Reshaping a minibinder's interface with a PIN domain protein

The starting design is a 75-residue minibinder that lays two helices against its target, a predicted nucleic acid-binding PIN domain protein from Pseudomonadota. All structures and binding outcomes here come from a model, and none is measured.

Target: MFVLDCSVALAWCFEDESSDYADKVLDCLEEQTALVPRLWHLEVLNVLVVGERRQRIQPPELQDFLKLLTALDIQTDKYSPIIEDNALFHLAQTHQLSAYDATYLALALREKLPLATQDKRLRQVAESLGCYFQIQP

Starting design: MTAREEYAYLKRAIAAVRAELADVRGRFEAVMADESLSRAERKRRVKDLMKEWARHLVVYMKLMRQLMEVEKRLQ

Structure prediction before any mutation:
């Protein structure tokens, strides 16, 4: 089981974000379950809404991507951060992360799971904490 | 190649890629409707279909960007 960052999932849809890492993470979903924060859904939808508005993706392909995503073994964490989440705020400040990126890191640390991400800063932090999802042949 | 010739080529190439995307869509629907598949086999086939879909989408989006550029020149 591993925590899935939005950046990896979006690489499956958008050419300019495509990578060998993201392809190998997708392969892992054959036998593993991904875990995502509730925020992940909003981030994916926001990128698709903006992408459709800017003609990076058309409605039929957008619908295809959503149907394929919902059929993958991706589970959603029940916790939703609130403004009073001092631990999340300190985690973001300590590691110089956005609150969004800190949410993924907090989930990975709480669940003691590796974090799959393509974001350079979030990757560096996850590596330093020993929770980066390494893909090996 | 003239702008008009490029436009005609791109329209054909886009139609061909749309057919490939529709084929993947149909096979995905068949996988989800197939009650004989184990959970593990369905997961594997969905993952493979996502990879196929993504390959075709990359080509489609490149062609659509090229078409938008040609359309600006044909204004």
């Amino acid at each position: 089981m591993f925590v899935l960052d939005c950046s990896v999932a979006l690489a499956w849809c958008f050419e300019d974000e495509s990578s060998d890492y993201a392809d190998k993470v997708l392969d892992c979903l054959e036998e593993q379950t991904a875990l995502v924060p509730r925020l992940w859904h909003l981030e994916v939808l926001n990128v698709l809404v903006v992408g459709e508005r800017r003609q990076r993706i058309q409605p039929p392909e957008l619908q295809d991507f959503l149907k394929l995503l919902t059929a993958l073994d991706i589970q959603t964490d029940k916790y939703s951060p609130i403004i009073e989440d001092n631990a999340l705020f300190h985690l973001a400040q300590t590691h110089q992360l956005s609150a969004y990126d800190a949410t993924y890191l907090a989930l990975a640390l709480r669940e003691k799971l590796p974090l799959a991400t393509q974001d350079k800063r979030l990757r560096q932090v996850a590596e330093s904490l020993g929770c980066y999802f390494q893909i090996q042949p | 190649m003239t702008a008009r010739e490029e436009y005609a080529y791109l329209k054909r190439a886009i139609a061909a890629v749309r057919a490939e995307l529709a084929d993947v869509r149909g096979r995905f629907e068949a996988v989800m409707a197939d009650e004989s598949l184990s959970r593990a086999e369905r997961k594997r086939r969905v993952k493979d279909l996502m990879k196929e879909w993504a390959r075709h989408l990359v080509v489609y989006m490149k062609l659509m960007r090229q078409l938008m550029e040609v359309e600006k020149r044909l204004q």

On the binder's first helix, R25 forms a salt bridge with target D64 and F28 rests on target K67, L68 and A71. On the second, M50 and W53 cover target F65 and L68, while K43, K47 and K51 pair with acidic side chains.

Each mutant is made from, and compared with, the working design, meaning the best so far. Residues belong to the binder unless marked as the target's.

What happens with R25→N, K43→H, K47→W and M61→L together?

Result: Predicted binding is much weaker, and the starting design stays. The mutant has no reliable pose. The first three swaps remove charges that pair with target D64, D73, D27 and E30, a plausible cost, though no single swap can be blamed.

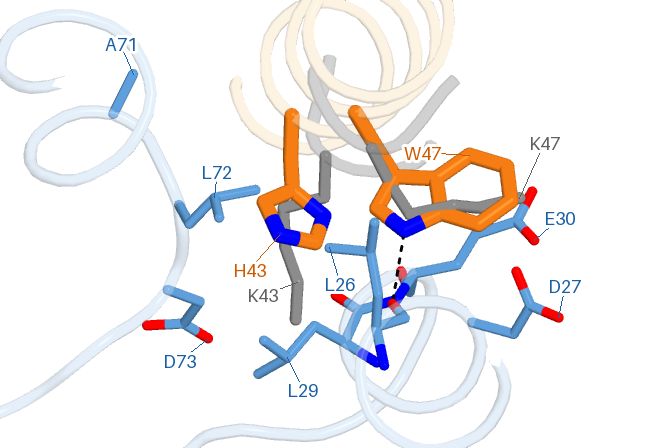
K47→W and K43→H near target D27, E30 and D73, with old side chains gray, new ones orange and target residues blue. Dashes in these pictures mark polar contacts in a single prediction; only those that persist from model to model count as bonds in the text.

What does F28→M do?

Result: Computed binding goes down, so F28 stays. Methionine still touches target K67 and L68 but loses A71. The broad ring probably covers this helical surface better than a flexible chain.

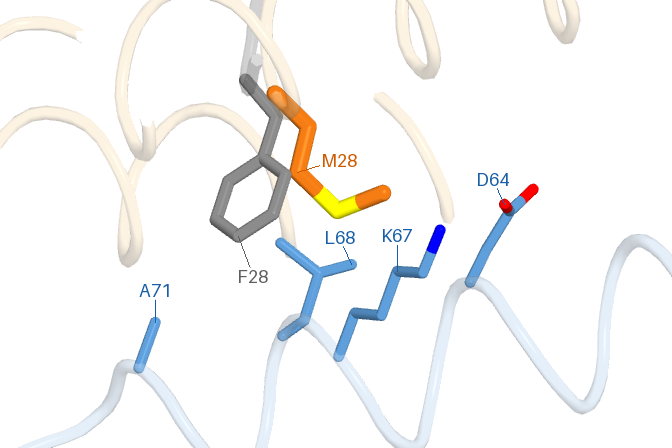
F28→M beside target K67, L68 and A71.

How does W53→F fare?

Result: It is predicted to improve binding and enters the working design. Phenylalanine keeps contact with target D64, F65 and L68, giving up target C13, E61 and a hydrogen bond to D64. The smaller ring may let the helix settle, since A54 now reaches target W12 and L57 reaches target F65.

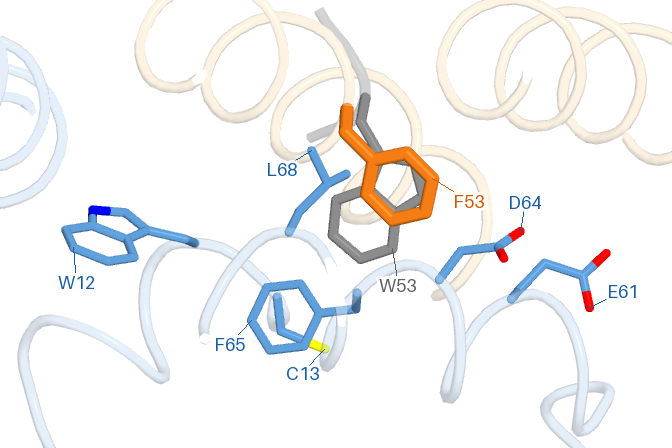
W53→F beside target D64, F65 and L68.

What follows from M50→L?

Result: The calculation disfavors it, and M50 remains. Methionine lies among target L26, F65, L68, L69 and L72, whereas leucine misses L69. A longer, unbranched chain seems to fill this hydrophobic patch better.

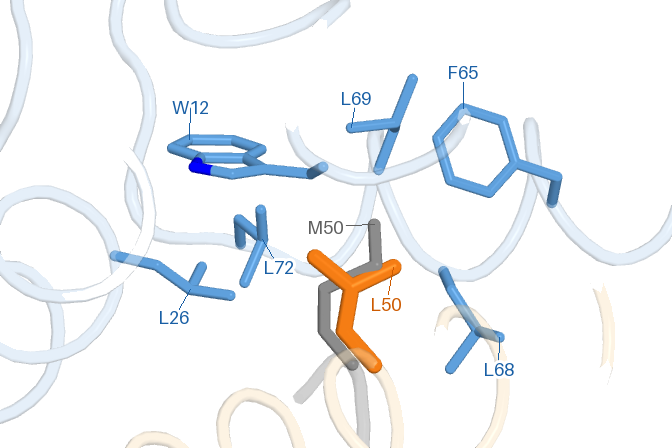
M50→L among target L26, F65, L68, L69 and L72.

What about K47→L, M50→E, K51→Y and F53→L?

Result: By the model, this mutant is far less likely to bind, and it is set aside. Its placement is uncertain. Likely costs include putting a charge in the hydrophobic patch and removing the lysines that pair with target D27 and E30.

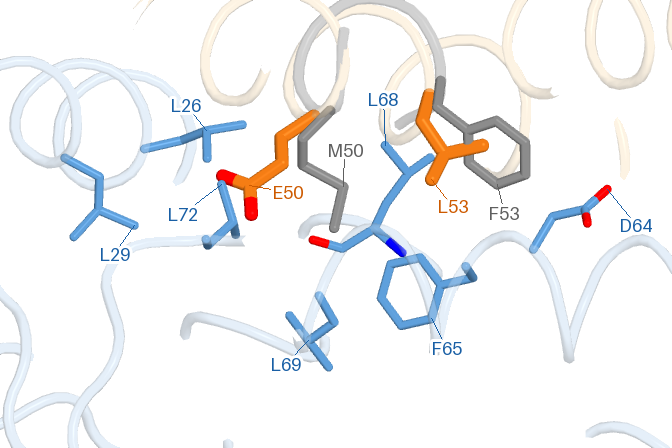
M50→E and F53→L, overlaid on the earlier pose, near target L26, F65 and L68.

How do M50→H, F53→M, A54→F and Y60→H combine?

Result: Computed binding drops sharply, and none is kept. The model settles on no dependable pose. The swaps alter both side chains covering target F65 and L68 and add bulk beside target W12, but their effects cannot be separated.

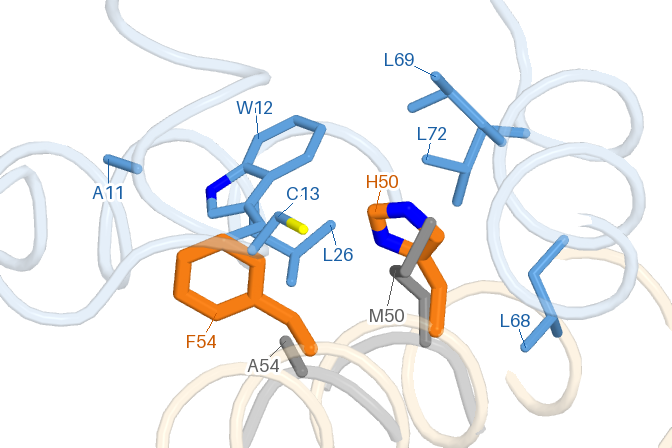
M50→H and A54→F, overlaid on the earlier pose, near target W12, L26 and L68.

What does F53→V change?

Result: It is predicted to impair binding greatly, so F53 stays. Valine touches only target L68, losing D64 and F65. Position 53 appears to have a preferred size, with valine too short and tryptophan bulkier than ideal.

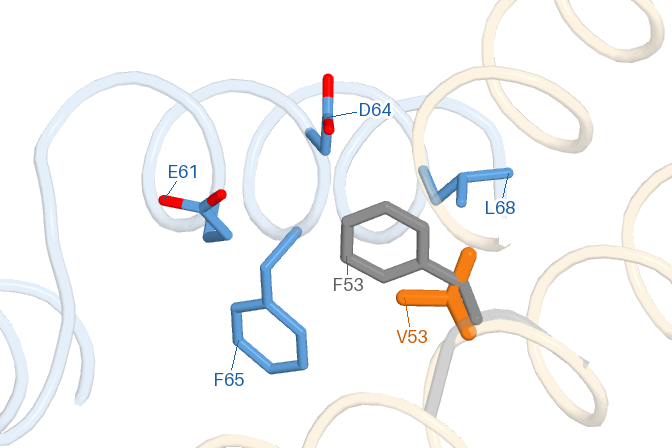
F53→V beside target D64, F65 and L68.

How does Y60→F compare?

Result: Predicted binding is stronger, and F60 joins F53 in the working design. Without its hydroxyl, the ring shifts from target I57 to target P59 and E61. Aromatic rings often stack well against proline, which may explain the gain.

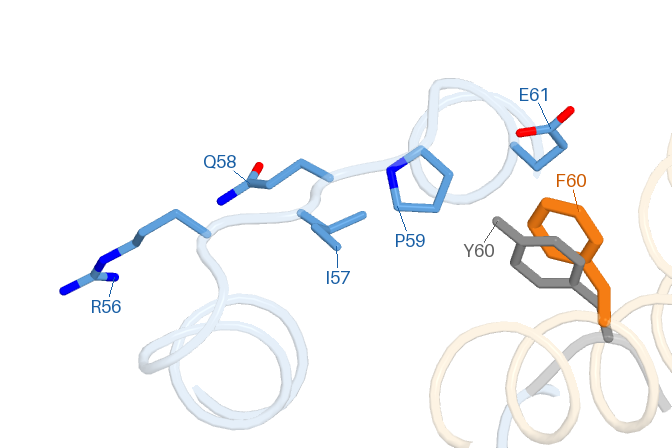
Y60→F near target I57, P59 and E61.

What comes of K43→L, V58→M, K62→R and M68→H?

Result: The mutant is disfavored by the calculation and dropped. L43 still touches target D73 but cannot form a salt bridge, and R62 loses the pairing with target E15. M58 gives up target F14, and H68 only grazes target Q55. Any of these losses could contribute.

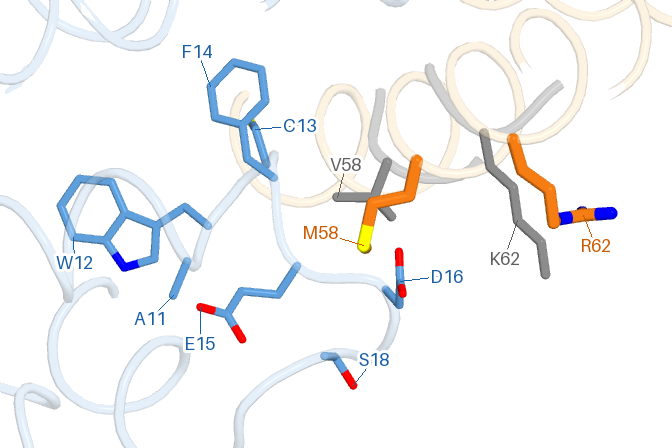
V58→M and K62→R near target C13, F14 and E15.

What is the effect of K43→D?

Result: Predicted binding is far weaker, and K43 is retained. Lysine forms a salt bridge with target D73, whereas aspartate brings a second negative charge close to it. Turning attraction into repulsion is the likely cause.

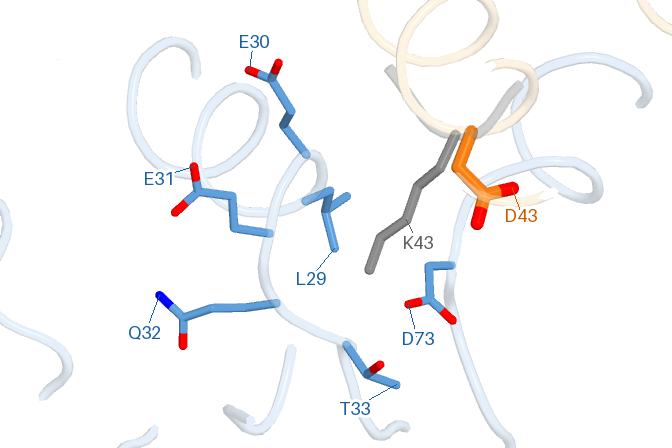
K43→D near target E30 and D73.

What happens with A54→H?

Result: Computed binding falls, so A54 stays. Histidine keeps the contact with target W12 and adds hydrogen bonds to its backbone and to target S18. These gains do not explain the decline, though the bulk may disturb nearby packing, as M50 loses target L72.

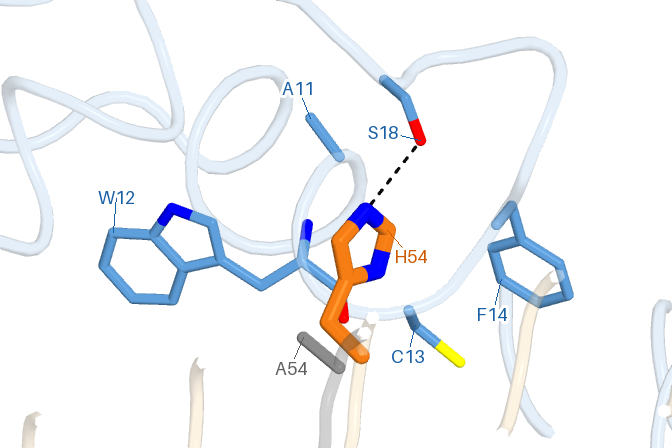
A54→H beside target W12 and S18.

How does L57→Q fare?

Result: Predicted binding is about the same, and the working design keeps L57. Glutamine retains target C13, trades target F65 for I57, and hydrogen bonds to the backbone of target R56. The polar gain may offset the hydrophobic loss.

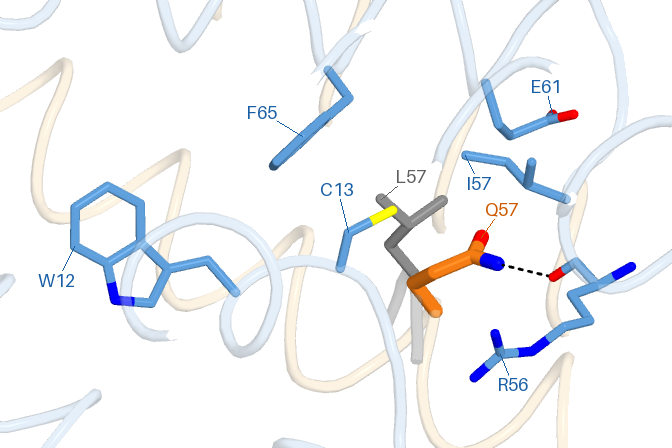
L57→Q among target C13, R56, I57 and F65.

What do R25→L, L49→F, A54→K and K62→R do together?

Result: The calculation strongly disfavors them, and none carries forward. L25 loses the salt bridge to target D64, while K54 fits a long chain beside target W12, hydrogen bonding to target S18 and the A11 backbone. F49 still only brushes target L68, and R62 pairs with target E15. The lost charge and crowding at 54 are both plausible causes.

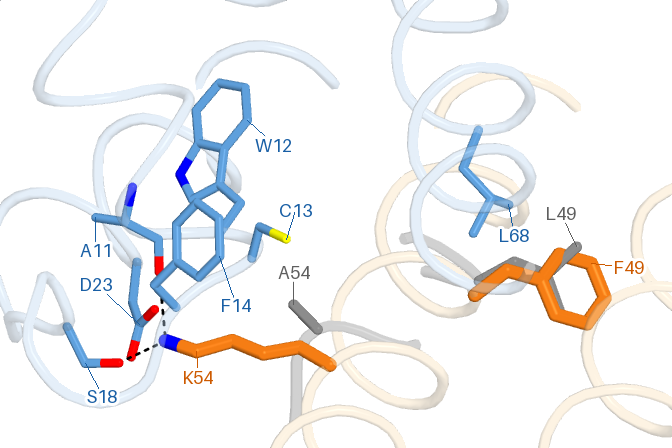
A54→K and L49→F near target A11, W12, S18 and L68.

What about F60→W?

Result: Computed binding goes down steeply, and F60 stays. Tryptophan keeps target E61 but leaves P59 for I57 and Q58. The larger ring may not fit where phenylalanine sits, though the contacts hardly explain so large a drop.

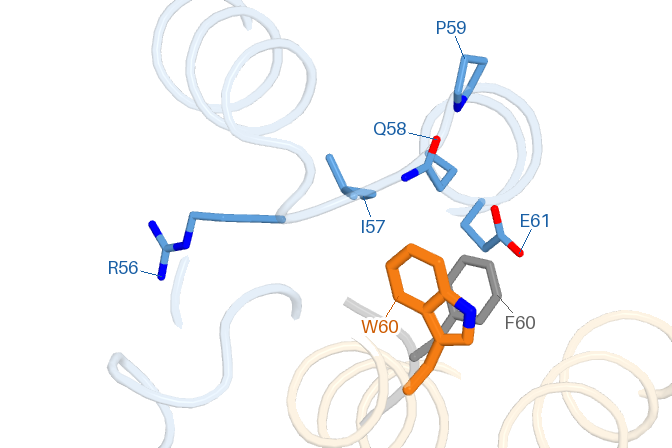
F60→W near target I57, Q58, P59 and E61.

How do A54→H, H56→K, F60→Y and V70→A fare?

Result: This mutant is less likely to bind, by the model, and is not kept. H54 again bonds to the backbone of target W12, and Y60 loses target P59. Positions 56 and 70 make no lasting contact before or after. The outcome agrees with the single comparisons at 54 and 60.

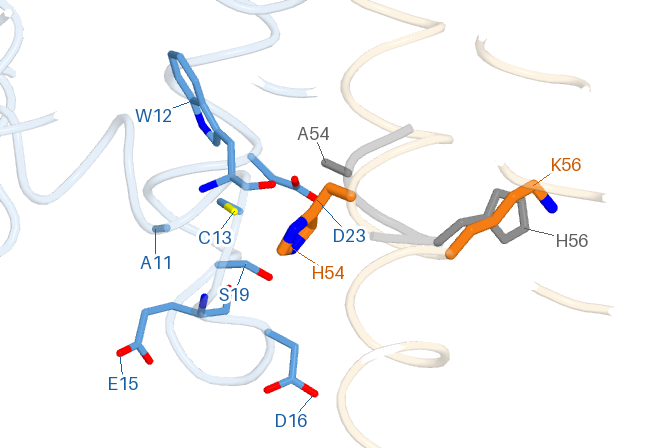
A54→H and H56→K, shown with target W12, C13 and E15.

What follows from A54→S, L57→Q, F60→Y and M61→E?

Result: Computed binding goes up, and all four enter the working design. S54 and Q57 hydrogen bond to the backbones of target W12 and R56, respectively, and Y60 trades target P59 and E61 for a hydrogen bond to target Q58. Binder E61 gives up methionine's contact with target L62, bonds to the backbone of target E15 and forms a salt bridge with target R56, despite lying near the like-charged target D16. These polar contacts may work as a set, since Q57 alone is neutral and Y60 alone trails phenylalanine.

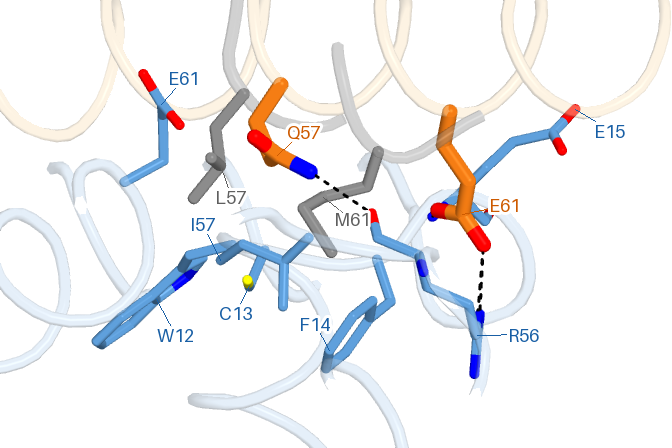
M61→E and L57→Q near target C13, E15, R56 and I57.

What is the effect of R18→K, K43→F, V46→M and L49→V?

Result: They are predicted to impair binding severely, leaving the working design unchanged. No trustworthy pose emerges. Losing the salt bridge from K43 to target D73, or crowding target A71 and L72 with M46, could contribute.

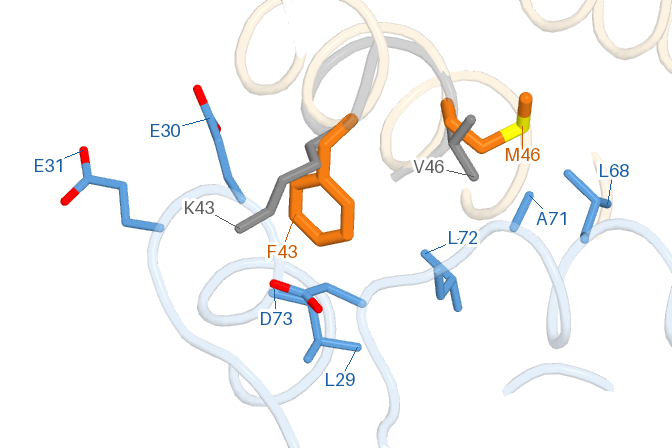
K43→F and V46→M, overlaid on the earlier pose, near target A71, L72 and D73.

The best design overall carries W53→F, A54→S, L57→Q and M61→E, with position 60 back at tyrosine. Its predicted binding is much stronger than the starting design's, and its interface is modelled with confidence.

Final design: MTAREEYAYLKRAIAAVRAELADVRGRFEAVMADESLSRAERKRRVKDLMKEFSRHQVVYEKLMRQLMEVEKRLQ

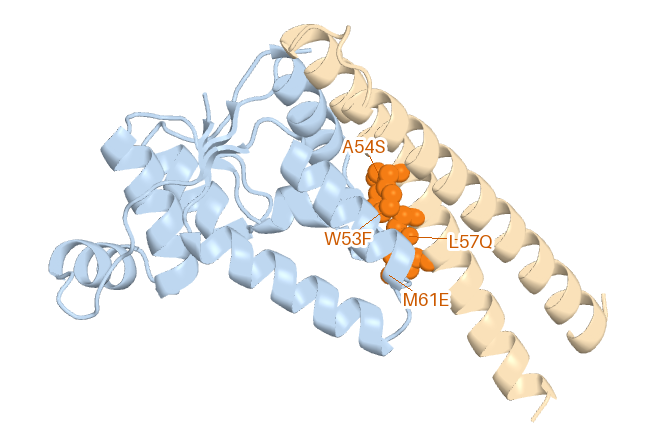
The final complex, with the target pale blue, the binder pale orange and side chains that differ from the start as orange spheres.

Against this target, the predictions favor a closely fitted hydrophobic center around target F65 and L68: phenylalanine at 28 and 53, and methionine at 50. Around it they favor positive charges facing acidic residues, most clearly K43 opposite target D73. R25, K47 and K51 make similar pairs, but are changed only alongside other swaps.

Toward target W12, E15 and the loop at target R56 to Q58, the predictions favor S54, Q57, Y60 and E61 as a group, hydrogen bonding largely to backbone. Without those polar partners, phenylalanine is preferred at 60. They argue against an acid at 43, valine at 53, bulky residues at 54 and tryptophan at 60.